# A nanobody on the loop and helices of Stappiaceae Sel1

The nanobody covered a patch of Sel1, a protein from Stappiaceae, made of a glycine-containing loop and the neighboring faces of helices. The patch mixed hydrophobic side chains, exposed backbone and acidic groups.

Target sequence: MARYEVHSEELAGFGESQMSADILFQMGLDSACGRNGFTDLVTAHKWFNIAALKGNKAAVQYRKEISDEMTREEIAEAQRSAREWLSMH

Starting nanobody: QVQLQESGGGLVQAGGSLRLSCAASGRTSSTFTTGWFRQAPGKEREFVAAILLRSGITNYADSVKGRFTISRDNAKNTVYLQMNSLKPEDTAVYYCAAVASSSGGRRTRYWGQGTQVTVSS

Backbone model:
């Protein structure tokens, strides 16, 4: 199974708020690497947390690596935001 | 302040390769990430690839995955974009962009002047 296959969840209007762990991981990469023109490590950490919980193993390592660039306050905020997101989904 | 200088653009036949370079100078120690964007005539500027300079974590636009590779040489303050299997739709001005942090926690984005890549059939 190809890991780079585009999931139609983003295009087909699945109606569910459930996102795959791989989509969440990509959202983390987008936030960390400045895809929209800004780097936001708090948001990246949040998405890597959720992706890891949903089974994306790369997110565990990437979360660890970006944590070395974050303050404790930033990590705490990312964790709080992840908990809030999970409580709604 | 950070200055970015792109190089390596040019004319190449479809299927060919080019390597772009983005050399940073000035206060480069605070630079966190560097990436590439491109703008074709009549289109909006679009993301191509980016790299976190310390960790080496990369991100790619879907249209270039498997063909382009971003890398860095931190000793030279330079980021590279290796572009393989080039297609006419890769024709664009390629811009290097970097994000740097200040002591106040602000992040500032810097842009290079752009380098033209033209892919002919």
């Amino acid at each position: 199974m190809a890991r780079y296959e585009v999931h139609s969840e983003e295009l087909a209007g699945f109606g569910e708020s459930q996102m795959s762990a791989d989509i969440l991981f990509q959202m983390g990469l987008d936030s960390a690497c400045g895809r929209n023109g800004f780097t936001d490590l708090v948001t990246a950490h949040k998405w890597f947390n959720i992706a890891a919980l949903k089974g994306n193993k790369a997110a565990v390592q990437y979360r660890k690596e970006i944590s070395d660039e974050m303050t404790r306050e930033e990590i705490a905020e990312a964790q709080r935001s992840a908990r809030e997101w999970l409580s709604m989904h | 302040q950070v200055q970015l200088q792109e190089s390596g653009g040019g004319l190449v036949q479809a299927g060919g390769s080019l390597r772009l370079s983005c050399a940073a100078s000035g206060r480069t120690s605070s630079t966190f990430t560097t990436g590439w964007f491109r703008q074709a005539p009549g289109k909006e500027r679009e993301f191509v690839a980016a790299i976190l300079l310390r960790s080496g974590i990369t991100n790619y636009a879907d249209s270039v995955k498997g063909r382009f590779t971003i890398s860095r040489d931190n000793a030279k303050n330079t980021v590279y974009l290796q572009m393989n299997s080039l297609k006419p739709e890769d024709t664009a001005v390629y811009y290097c962009a970097a994000v740097a942090s200040s002591s106040g926690g602000r992040r500032t984005r810097y842009w290079g002047q752009g380098t033209q890549v033209t892919v002919s059939s």

Residues are numbered sequentially along each chain, not by an antibody scheme. All structures and binding changes described here were computed, and none was observed experimentally.

The target's loop ran from C33 to T39, with helical residues such as L29, L41, Y62 and E69 around it. At the start, the binder's CDR2 lay across target C33 and the helices, while CDR1, CDR3 and framework residues F37 and F47 also met the loop. Each mutant carried two swaps in the binder and was compared with the template, the best design up to that point.

## The target loop

The first mutant combined T33->N in CDR1 with R109->L in CDR3 and ranked far worse. Binder T33 had only grazed target C33 and T39, while R109 had lain against target G37 and hydrogen-bonded to its backbone. The mutant had no reliable modelled pose, so its contacts could not show which swap was responsible.

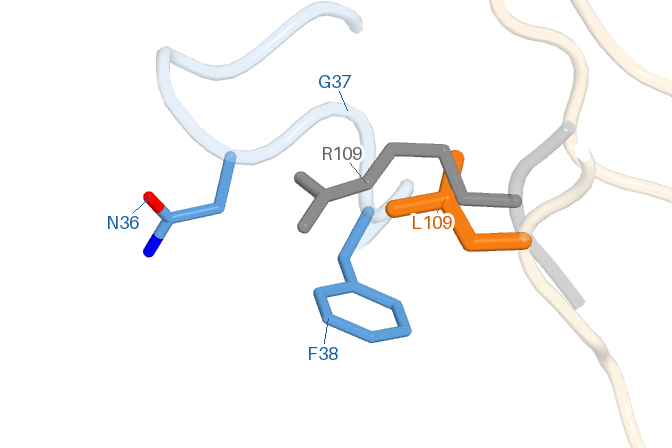
R109->L near target N36, G37 and F38, with the old side chain in gray, the new one in orange and target residues in blue. In every panel, a dashed line is a polar contact in that particular model; the text counts only contacts that most of the models share.

Pairing V99->D with R109->L was predicted to boost binding greatly, and this mutant became the template. Where valine had hardly reached target T39, D99 hydrogen-bonded to its backbone and packed against target F38. L109 gave up arginine's hydrogen bond but covered both G37 and F38. Binder T33 gained a hydrogen bond to target T39, and CDR2 traded some contacts. A carboxylate suits an exposed backbone NH and leucine suits an aromatic ring, so both swaps may have helped. Leucine's success here also cast suspicion on T33->N in the previous mutant.

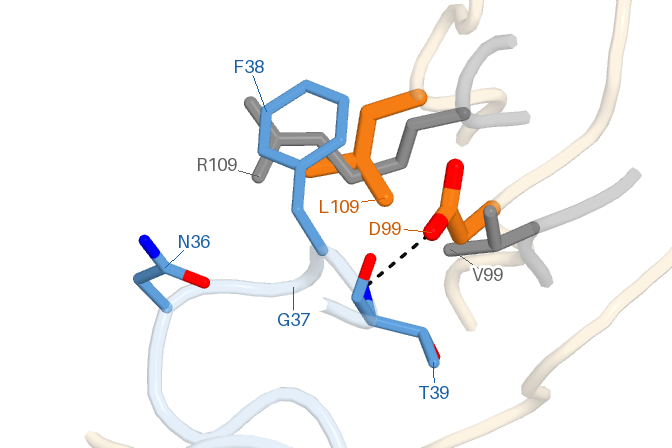
V99->D and R109->L beside target N36, G37, F38 and T39.

## CDR2 and the helices

R54->K with S55->A ranked better, and both were carried forward. Lysine rested against target E69 as arginine had, keeping a positive charge near the acid. Alanine, like serine, only brushed target E65 and E69. These essentially unchanged contacts did not explain the gain.

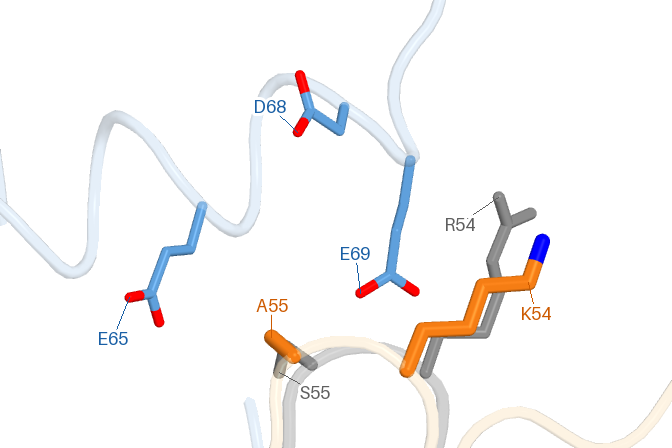
R54->K and S55->A near target E65, D68 and E69.

The calculation strongly disfavored L52->I with I57->V. Binder L52 had packed against target L41 and E69, whereas isoleucine sat against A32 and C33. The shorter V57 kept target Y62 but lost C33. Elsewhere, binder F32 picked up target E69, and binder R107 lost a hydrogen bond to the T39 backbone. Both swaps preserved hydrophobicity, which suggested that length and branching mattered on this surface.

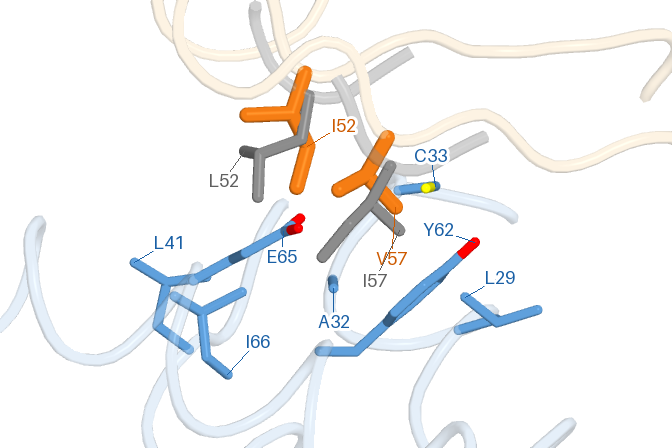
L52->I and I57->V among target A32, C33, L41, Y62 and I66.

## Around target C33 and T39

For T33->V with D99->V, the predicted effect was strongly negative. Both template residues had hydrogen-bonded to target T39, and D99 had also packed against F38. No dependable pose emerged. Valine resembles threonine in shape, but its side chain cannot hydrogen-bond, so removing both polar partners of T39 was a plausible cause.

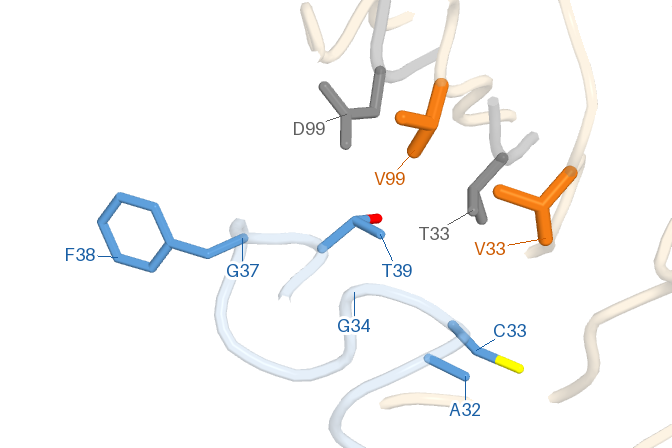
T33->V and D99->V near target C33, G37, F38 and T39.

A mutant carrying N59->A and D99->G ranked far worse. Binder N59 had hydrogen-bonded to target Q26 and D30 and packed against L29 and C33; alanine retained only L29. G99 lost F38 and the T39 backbone bond. The pose shifted, costing binder T33 its bond to T39 and binder L52 and K54 their packing on target E69. New contacts, including a hydrogen bond from binder S101 to E69, evidently did not make up for trimming polar side chains on both sides of the site.

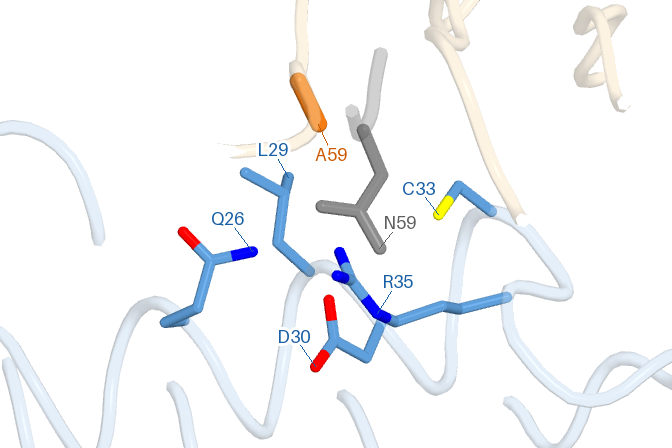
N59->A beside target Q26, L29, D30, C33 and R35.

A50->V together with K54->S was predicted to diminish binding sharply. Binder A50 had sat against target C33, and K54 against target E69. Valine may have crowded the loop, while serine removed both reach and charge near the glutamate. With no trustworthy pose, neither explanation could be checked.

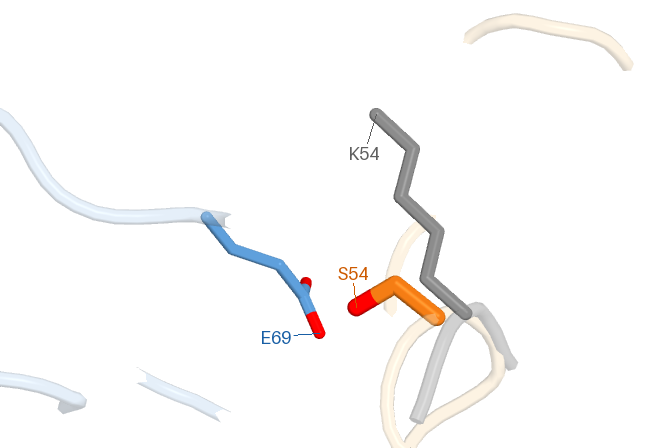
K54->S near target E69, with the mutant laid onto the template's pose.

## The CDR2 tip and the CDR3 flank

The calculation heavily disfavored A55->V with L109->F. V55 packed against target E65, which alanine had only skimmed, but binder L52 and K54 lost target E69, and binder I57 lost target C33. F109 kept target G37 and lost F38. The extra bulk seemed to disturb existing packing at both places.

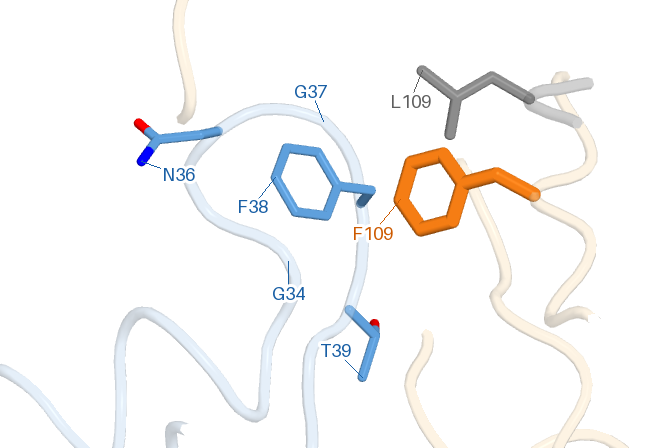
L109->F beside target G34, N36, G37, F38 and T39.

I57->V with R107->D ranked worse. This time V57 kept both target C33 and Y62, so its earlier loss of C33 may have depended on L52->I. R107 had hydrogen-bonded to the backbone of target T39, but aspartate made no lasting contact, perhaps being too short or repelled by binder D99. New packing by binder F32, A55 and D99 accompanied the poorer result.

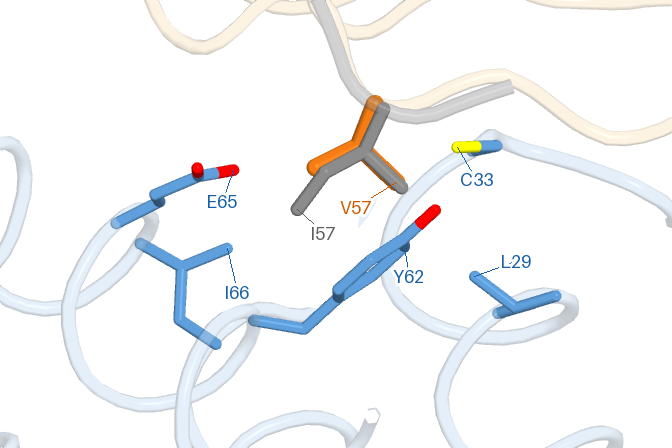
I57->V among target L29, C33, Y62, E65 and I66.

The predicted effect of A55->H with T58->L was negative. Unlike alanine, histidine packed against target E65 and E69, hydrogen-bonding to the backbone of the former and to the latter. L58 stayed as marginal to target L29 and C33 as threonine had been. Binder D99 gained a bond to target T39, but binder L52 lost E69, as it had with V55. The new hydrogen bonds may not have repaid the disturbed packing.

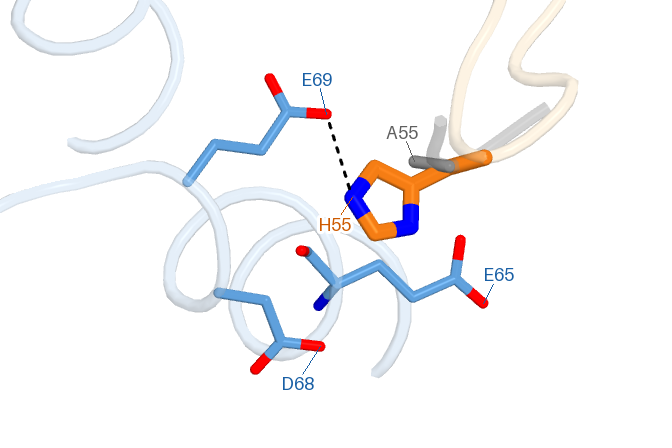
A55->H beside target E65, D68 and E69.

K54->R combined with L109->E was disfavored by the calculation. The restored arginine packed against target E69 just as lysine had. Glutamate kept target G37 but lost F38, consistent with a charged group being a poor cover for an aromatic ring. Binder R107 moved onto F38 and D99 added a bond to target T39, without rescuing the mutant.

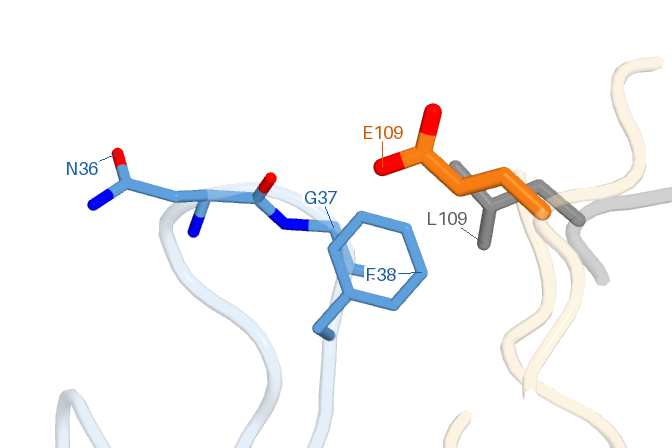
L109->E near target N36, G37 and F38.

## Both faces of the target loop

F32->I with R107->Q was predicted to boost binding, and the pair entered the template. Binder F32 had by then made only glancing contact with target T39, whereas isoleucine packed against it. Q107 preserved arginine's hydrogen bond to the T39 backbone and added packing on target F38, so that bond did not require a positive charge. Either closer fit could have contributed.

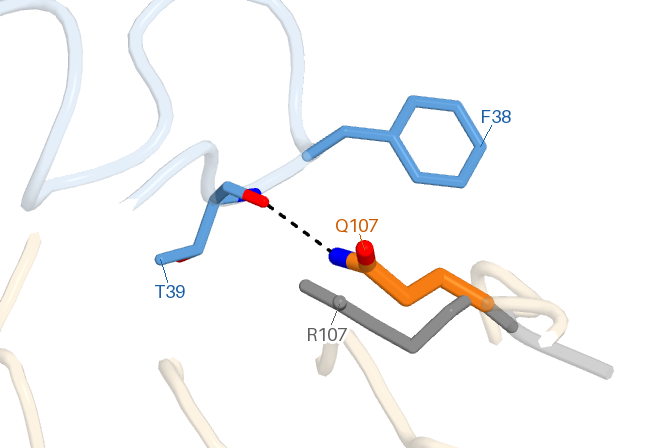
R107->Q beside target F38 and T39.

The mutant with D99->E and L109->I ranked worse. E99 kept aspartate's contacts and added packing and another hydrogen bond at target T39. I109 covered target G37 and F38 as leucine had. Binder Y60 regained a backbone bond to target R35, while binder L52 lost target L41. The contacts gave no clear explanation, though that lost packing or glutamate's greater flexibility might have mattered.

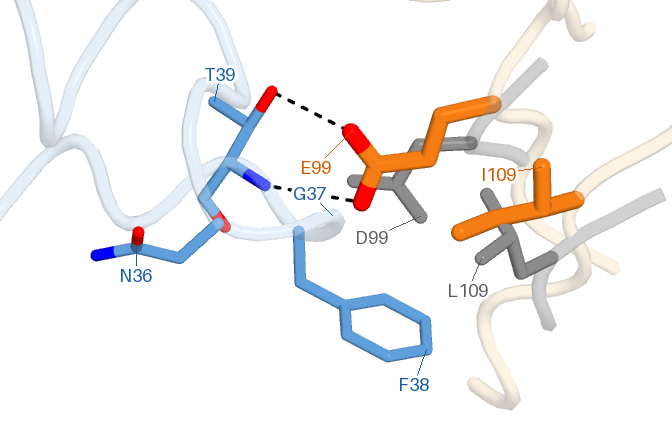
D99->E and L109->I beside target N36, G37, F38 and T39.

With T33->I and N59->K, the predicted effect was strongly negative, and the binder could not be placed with confidence. Binder T33 had packed against target C33 and hydrogen-bonded to T39, a bond isoleucine could not make. Lysine might seem suited to target D30, but it was probably a poor substitute for the compact amide that had bridged Q26 and D30.

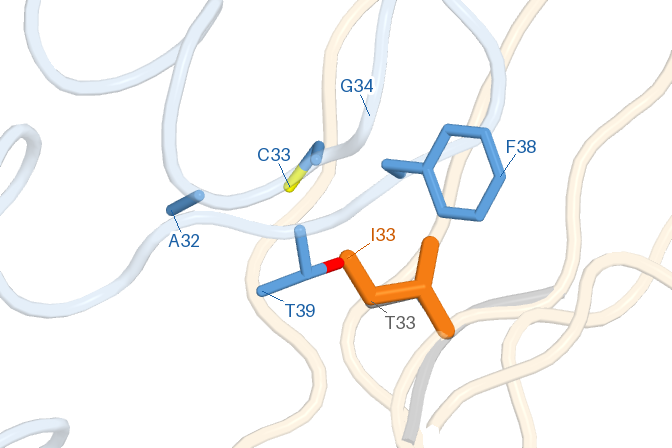
T33->I near target A32, C33, G34, F38 and T39, with the mutant laid onto the template's pose.

A50->L with L52->F ranked far worse. Binder A50 had fitted against target C33, and L52 against L41 and E69. The calculation produced no credible pose. Enlarging two nearby side chains may have left too little room for the target loop, in keeping with the earlier mutant that carried A50->V.

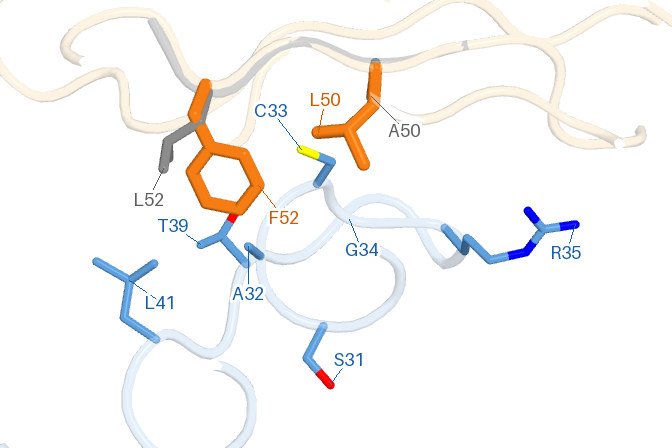
A50->L and L52->F near target A32, C33, G34 and L41, with the mutant laid onto the template's pose.

T108->N with L109->F was predicted to diminish binding. Binder T108 had just grazed target F38, and asparagine found no stable partner. Phenylalanine again kept G37 but lost F38, making it the likelier culprit. Binder D99 gained a bond to target T39, but binder F37 lost target R35, and binder A55 lost a backbone hydrogen bond it had by then formed with target E69.

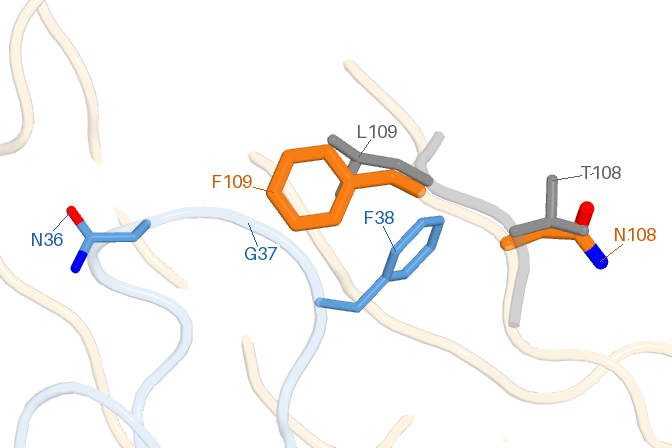
T108->N and L109->F near target N36, G37 and F38.

The calculation strongly disfavored I32->Y with T33->I. Binder I32 had packed against target T39, and binder T33 had hydrogen-bonded to it while touching C33. Tyrosine added bulk and isoleucine removed the threonine hydroxyl. As with every mutant that replaced T33, no reliable pose was found, although that position was never changed alone.

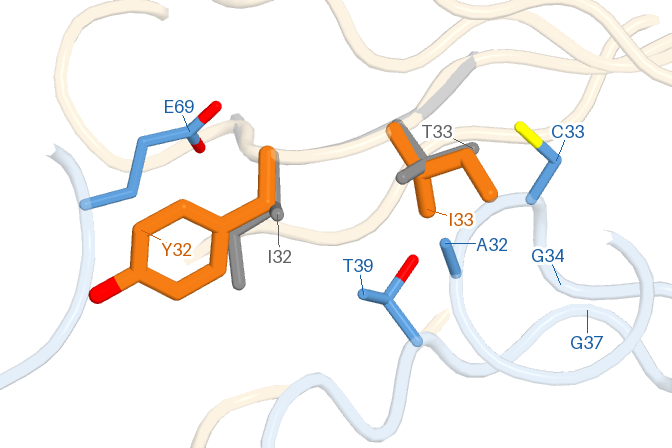
I32->Y and T33->I near target A32, C33, G37, T39 and E69, with the mutant laid onto the template's pose.

## What this target wants from a binder

The best design carried F32->I, R54->K, S55->A, V99->D, R107->Q and R109->L. It ranked far better than the start, and its interface was modelled with confidence.

Final nanobody: QVQLQESGGGLVQAGGSLRLSCAASGRTSSTITTGWFRQAPGKEREFVAAILLKAGITNYADSVKGRFTISRDNAKNTVYLQMNSLKPEDTAVYYCAADASSSGGRQTLYWGQGTQVTVSS

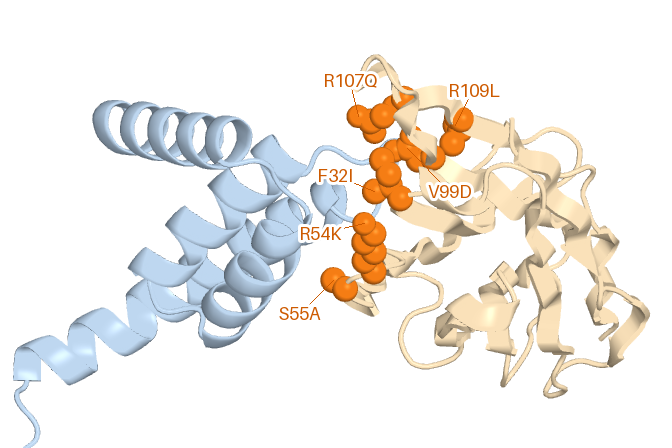
The whole final complex, with the target in pale blue, the binder in pale orange and side chains that differ from the start as orange spheres.

The predictions favored a binder that surrounded target F38 and T39 with both packing and hydrogen bonds. That meant a small hydroxyl side chain at binder position 33, a short carboxylate at 99 and a neutral amide at 107, with aliphatic I32 against T39 and L109 across G37 and F38. Framework F37 and F47, which were never varied, lay against target R35.

In CDR2, the favored designs kept a small A50 against target C33, leucine at 52 against L41 and E69, and isoleucine at 57 against C33 and Y62. Binder N59 bridged target Q26 and D30, while K54 and a small A55 faced target E69.

The predictions argued against replacing binder T33 or N59, enlarging positions 50 or 55, reshaping L52, altering D99, or placing an aromatic or acidic side chain at 109. Because swaps came in pairs, these preferences were inferences, best supported where a pattern recurred, as at 33 and 109. Extra hydrogen bonds did not ensure a better ranking, particularly when existing packing was lost.